# Designing a minibinder against an archaeal OB domain

The target is an OB domain-containing protein from Methanomassiliicoccales, and the sequence used may be just one domain of it.

Target sequence: MNFTIKEAPGIGVEMANVKKIVDLKDREEVTMEVEVVKIFAPREFIRKDGRPGKVRNIMVKDDTGDCRLALWDDDTDLIERLGITVGSRLRCQDCYVKQTDYGTDVGKGKKGSIALI

Starting binder, 88 residues: NERRRQLRRALRALVRAIRRLKRIGSPEALAQLDILWDIFNALNPPEYEDDEEEVEVSPGVQFRIVGNTVTFFRRHQGKNVVVTIPLQ

The site is mostly β-strand, mixing exposed hydrophobic side chains (target V37, F45, V55, M59, W72) with basic ones (K38, R43, R68, K98). Target F40 and Y102 sit in loops. Binder helix 1 reaches target Y102 and D66, helix 2 runs from target K38 across to Y102, and the following loop covers target W72 and F45.

All structures and binding outcomes here come from computation, not from experiment. Each candidate is built on the reference, the best design so far, and compared with it.

## 1. W37Y and S58I

Adding W37Y and S58I to the binder should make binding weaker. In helix 2, W37 lies against target V37, K38 and M59. Tyrosine keeps K38 and M59 but trades V37 for target F40, so the smaller ring may cover this patch less well. In the loop, I58 leans on target R43, while binder E56 loses its backbone hydrogen bond to that arginine. Either mutation could be responsible.

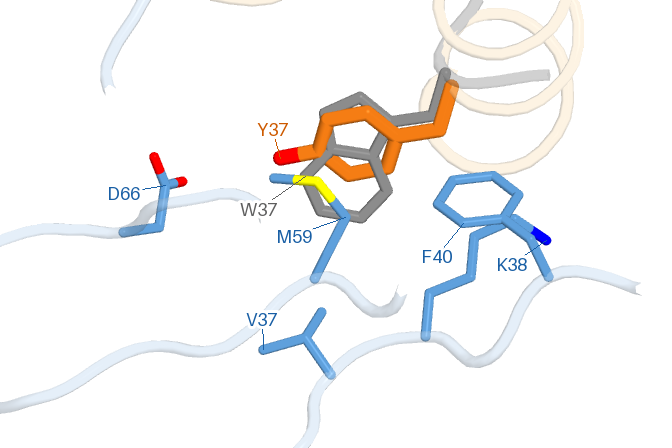
W37Y near target V37, K38, F40 and M59, with the old side chain gray, the new one orange and target residues blue. Only one of the repeated predictions is pictured each time, with dashes for its possible hydrogen bonds; the text counts only contacts that most of the models share.

## 2. P46F and S58N

When introduced, P46F and S58N have little effect on predicted binding. Loop residue P46 nestles among target N57, R68, A70 and W72. Phenylalanine gives up N57 but reaches target D105 and V106, while N58 makes no lasting contact. The salt bridge from binder E47 to target K98 goes and one from binder D38 to target K38 appears, so gains and losses may cancel.

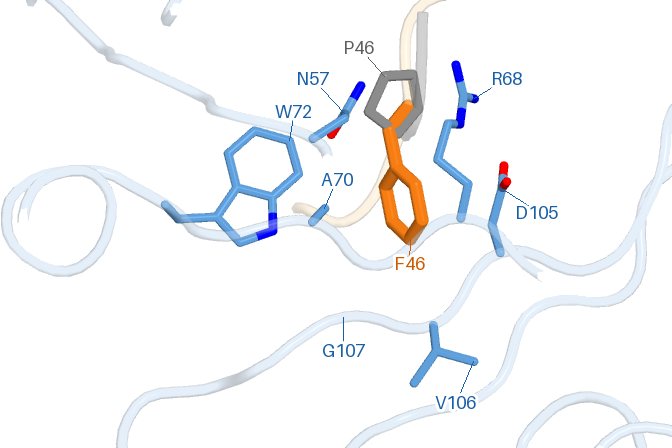
P46F among target N57, R68, A70, W72 and D105.

## 3. F40Y and N41T

When F40Y and N41T are applied, predicted contact with the target weakens sharply. Binder position 40 meets target Y102 with either ring. Its helix 2 neighbor N41, however, rests on target F40 and hydrogen-bonds to target N57 and R68, whereas threonine only grazes R68. The binder also shifts position. I suspect the shorter, branched side chain cannot replace the amide, though the mutations are not tested separately.

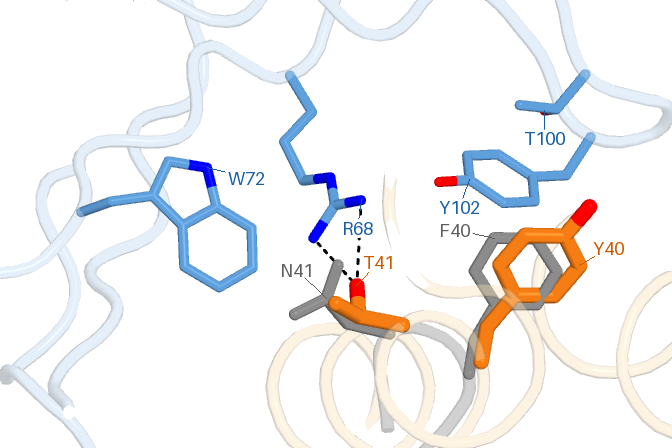
N41T and F40Y near target R68, W72 and Y102, with the old binder laid onto the new pose.

## 4. E56R and P59A

I'd call E56R with P59A neutral for predicted binding. Loop residue E56 makes a backbone hydrogen bond with target R43, while arginine merely brushes target F45 and I46. A59 comes lightly against R43, where proline had no lasting contact. That hydrogen bond looks dispensable, perhaps offset by a new bridge from binder D38 to target K38.

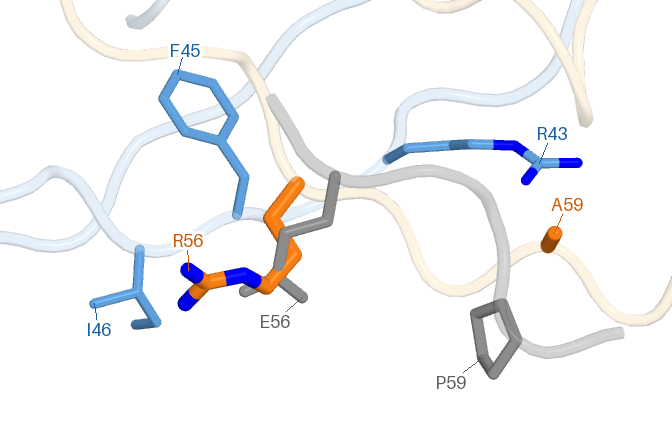
E56R and P59A beside target R43, F45 and I46.

## 5. P46S and P59R

Adding P46S and P59R should leave binding about the same. Serine keeps target W72 and hydrogen-bonds to target N57, which may compensate for leaving R68 and A70. Binder R59 now lies against target R43, adding contact but bringing two positive charges together.

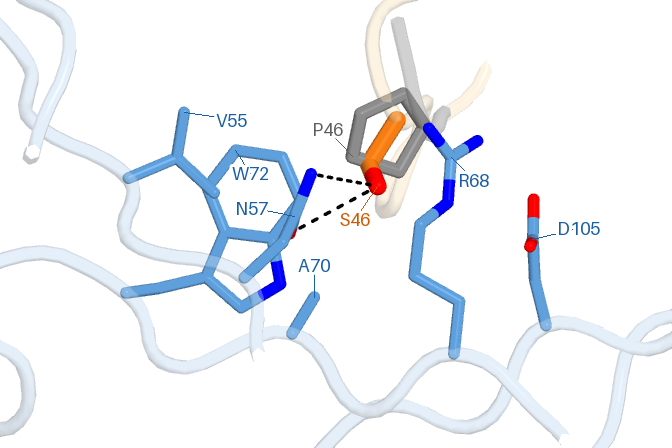
P46S among target N57, R68, A70 and W72.

## 6. D34W and F40L

Together, D34W and F40L impair predicted binding. Both are in helix 2. D34 forms a salt bridge with target K38, which tryptophan cannot do; it only skims target V37, and binder W37 loses K38 too. Leucine largely gives up the contact that binder F40 makes with target Y102. A charge pair and an aromatic pairing go at once, and either could matter.

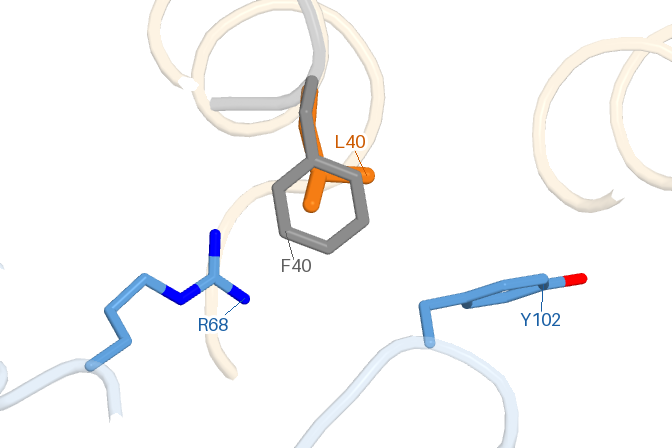
F40L near target R68 and Y102.

## 7. R8N and P59D

With R8N and P59D applied, binding should persist essentially unchanged. In helix 1, R8 only just reaches target Y102, and asparagine hydrogen-bonds to it. Binder position 59 has no steady partner either way. A hydrogen bond at the rim may offer little over one to water.

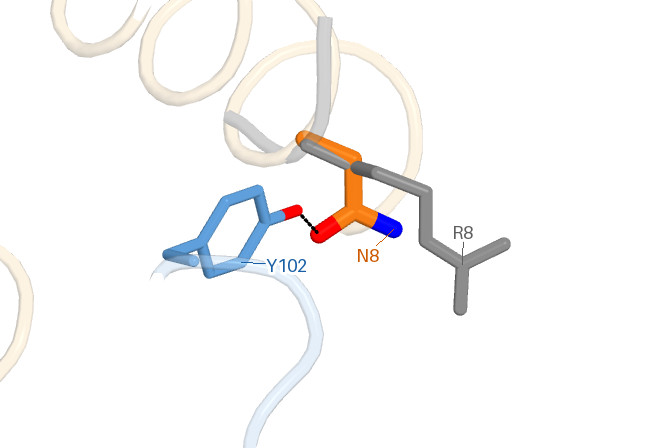
R8N beside target Y102.

## 8. K22Y and P45H

I'd call K22Y with P45H a heavy loser for predicted binding. In helix 1, tyrosine reduces the K22 salt bridge with target D66 to a hydrogen bond. In the loop, P45 scarcely meets target R68, whereas histidine moves onto target F45, V55 and W72. Binder V55 already uses that patch and now loses W72, so histidine may be crowding it out. The lost charge pair could contribute as well.

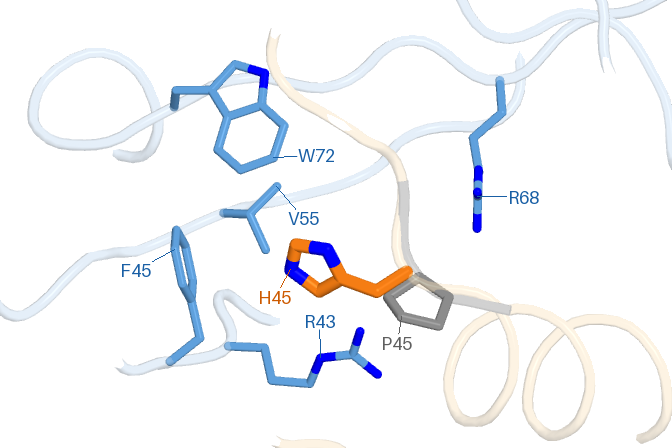
P45H near target F45, V55, R68 and W72.

## 9. R8W and P46D

Adding R8W and P46D should make binding far weaker. The model no longer places the binder reliably, so new contacts cannot be read. Aspartate would put a negative charge against target A70 and W72 and near D105, a plausible penalty that neutral serine and phenylalanine escape. The bulky tryptophan near target Y102 may also be at fault.

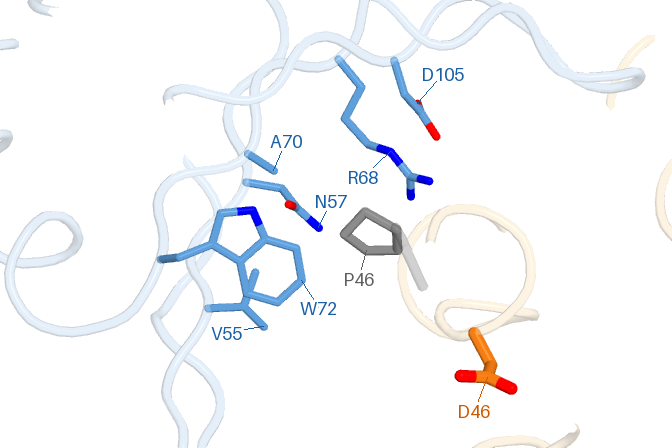
P46D near target A70, W72 and D105, with the variant laid onto the earlier design's pose.

## 10. W37E and N44P

When introduced, W37E and N44P severely impair predicted binding. Again no dependable binding mode emerges. Glutamate removes the large ring covering target V37, K38 and M59, a bigger departure than tyrosine. Proline restricts the backbone just after helix 2, where N44 makes a main-chain hydrogen bond with target R68. Either could unseat the binder.

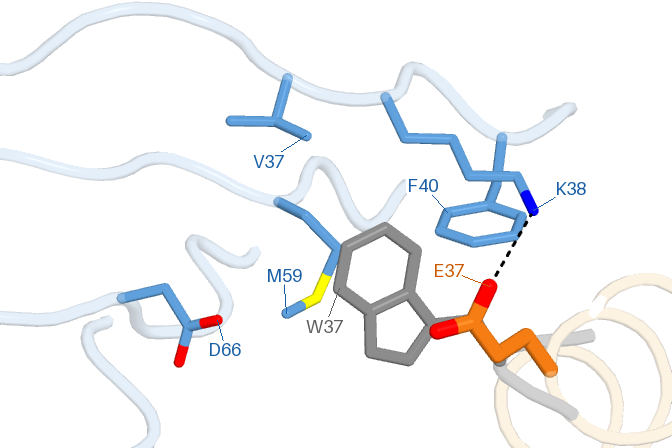
W37E near target V37, K38, F40 and M59.

## 11. V55M and V57P

When V55M and V57P are applied, binding should strengthen. This candidate becomes the reference, carrying both mutations forward. The contacts do not explain the gain: binder M55 covers target F45, V55 and W72 just as valine does, and position 57 still only brushes target R43. Methionine may fit more snugly, or proline may steady the loop.

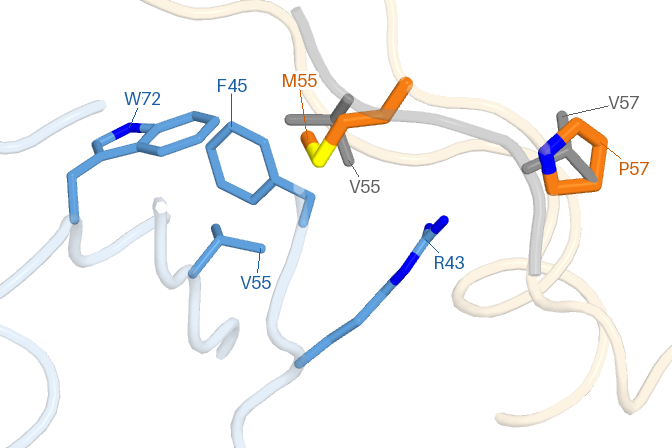
V55M and V57P near target R43, F45, V55 and W72.

## 12. P45E and P46I

I'd call P45E with P46I a major loss for predicted binding. No reliable placement is found. In the reference, P45 lightly meets target R43 and R68, and P46 fills the space beside target A70 and W72. Since P46 can be replaced in other candidates, the trouble may be glutamate at 45, the branched isoleucine, or freeing both backbone positions at once.

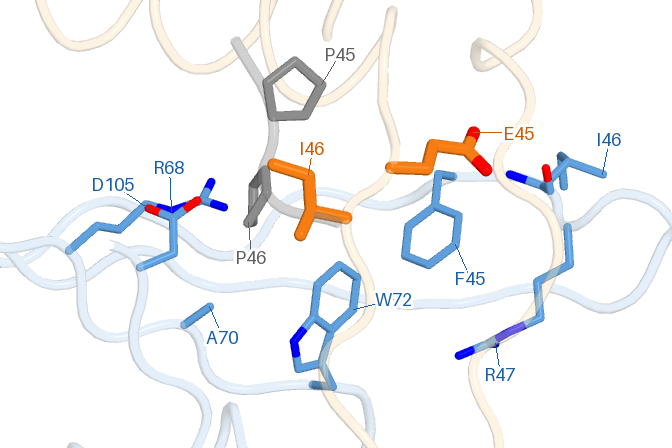
P46I and P45E near target F45, R68, A70 and W72.

## 13. R8M and Y48I

Adding R8M and Y48I should make little difference to binding. Binder position 8 remains marginal to target Y102. Loop residue Y48 lies on target W72 and has a backbone hydrogen bond with target K98. Isoleucine loses that bond but keeps W72 and adds target F45, suggesting that hydrophobic contact is enough without a ring.

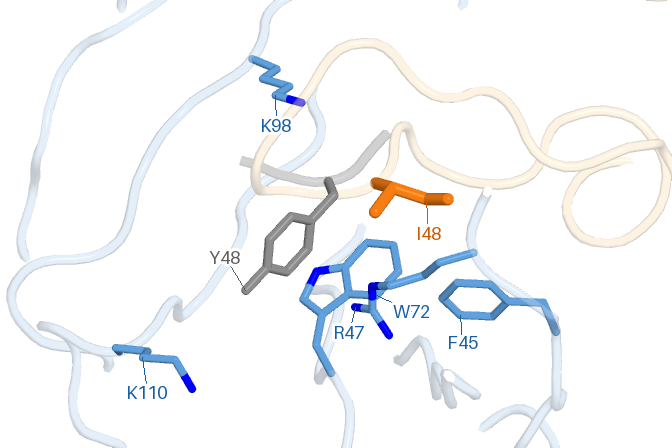
Y48I near target F45, W72 and K98.

## 14. P46K and Y48V

P46K and Y48V together impair predicted binding. Lysine touches target F45 and W72 but leaves N57, R68 and A70, and its charge may sit poorly on this basic face. Valine, shorter than isoleucine, loses W72 and only grazes target K98. The salt bridge from binder E47 to K98 also breaks, though candidate 2 tolerates that loss.

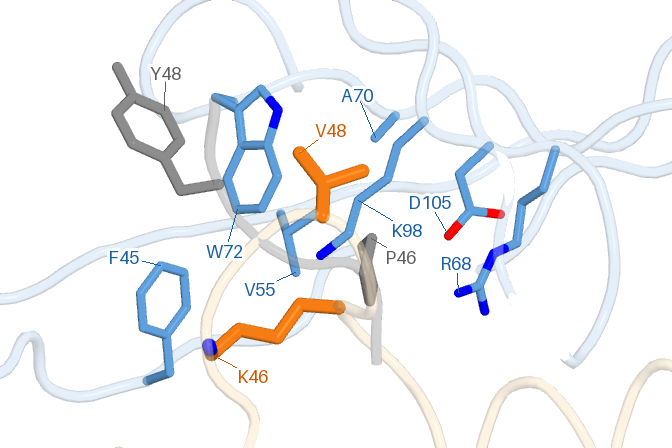
P46K and Y48V near target F45, R68, W72 and K98.

## 15. D38E and S58D

With D38E and S58D applied, binding should strengthen. Both mutations are carried into a new reference. In helix 2, D38 by now has a salt bridge with target K38. Glutamate keeps it, and its extra methylene plausibly explains the added contact with target K38 and F40. D58, like serine, only brushes target R43, though its charge could help from a distance. The gain comes despite binder Y48 losing its backbone bond to target K98.

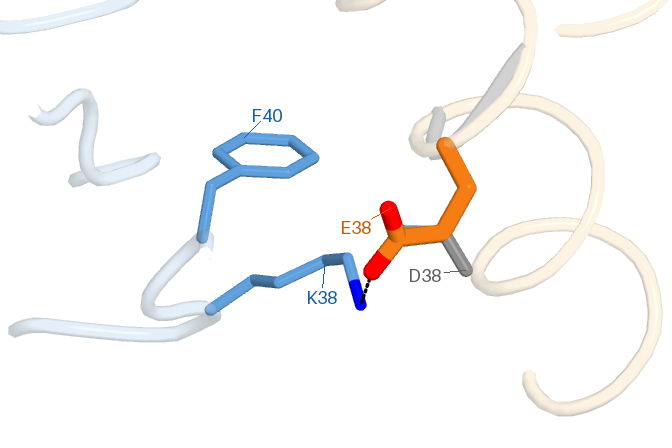
D38E beside target K38 and F40.

## 16. Y48W and M55V

I'd call Y48W with M55V a draw for predicted binding. Tryptophan keeps target W72, extends to G109 and K110, and restores the backbone bond to K98. Binder V55 holds the hydrophobic patch but loses target R43, which methionine reaches in the current reference. Elsewhere, binder D51 pairs with target R27 while binder E49 approaches the like-charged target E29. The wider footprint brings no net benefit.

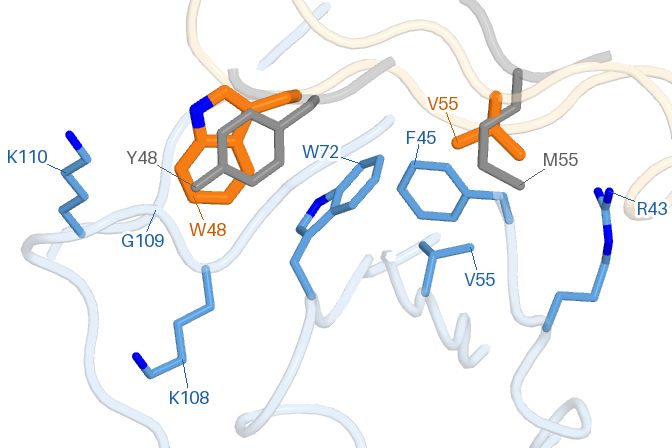
Y48W and M55V near target R43, F45, W72 and K110.

## 17. D50E and M55V

Adding D50E and M55V should leave binding much as it is. Loop position 50 gives up a faint contact with target Y96, and valine again keeps target F45, V55 and W72 without R43. With two such reversions tolerated, I suspect P57 contributes to the gain in candidate 11, although it is never tested alone.

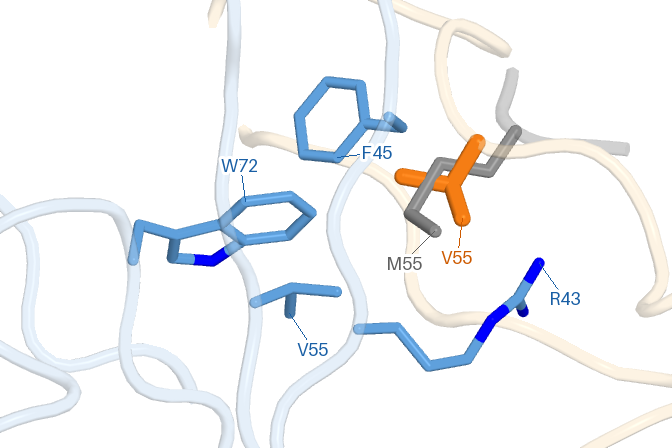
M55V near target R43, F45, V55 and W72.

## 18. N41R and D58L

When introduced, N41R and D58L greatly impair predicted binding. Arginine stays on target F40 but exchanges the hydrogen bonds to target N57 and R68 for one to the backbone of target A41. Binder E38 also loses its bridge to target K38. Leucine rests on target R43 but removes a nearby negative charge. As in candidate 3, losing the N41 bonds is a likely cause, though not an isolated one.

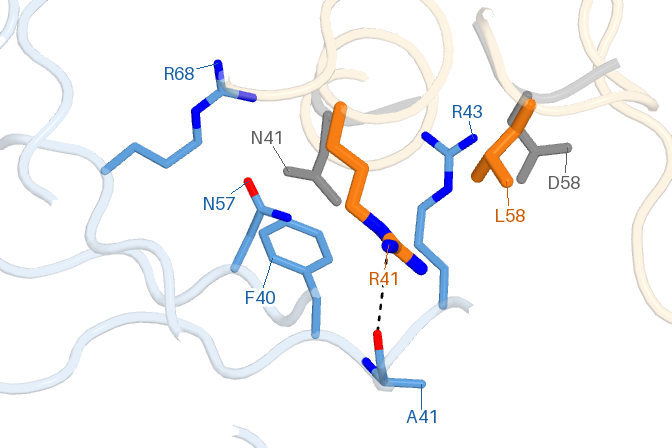
N41R and D58L near target F40, A41, R43, N57 and R68.

## The resulting design

The best design is candidate 15, carrying D38E, V55M, V57P and S58D. It is predicted to bind better than the start, with a confidently modelled interface.

Final sequence: NERRRQLRRALRALVRAIRRLKRIGSPEALAQLDILWEIFNALNPPEYEDDEEEMEPDPGVQFRIVGNTVTFFRRHQGKNVVVTIPLQ

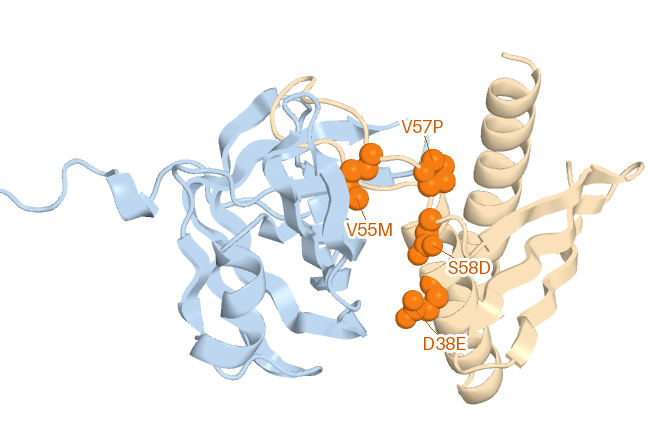
The final complex, with the target pale blue, the binder pale orange and side chains that differ from the start as orange spheres.

## What this target wants

Because every candidate pairs two mutations, these preferences are inferences. On the binder's helices, the predictions favor N41 for hydrogen bonds to target N57 and R68, W37 for a broad ring over target V37 and M59, and acidic D34 and E38 around target K38. They also favor keeping K22 opposite target D66, and F40 against target Y102 alongside the untested L11 and V15.

In the binder's loop, they favor retaining N44 and P45, an uncharged proline, serine or phenylalanine at 46, and a hydrophobic residue larger than valine at 48 to reach target W72. Methionine or valine at 55 suits the target's F45, V55 and W72 patch, and P57 and D58 accompany the predicted gains. Binder positions 8, 50, 56 and 59 look more forgiving.

The predictions argue against replacing binder W37 or N41, putting a charge at 46, crowding the loop at 45, or giving up the helical salt bridges. Extra contact alone is no guide: isoleucine and leucine at binder position 58 both touch target R43 more, yet both appear in designs predicted to bind less well.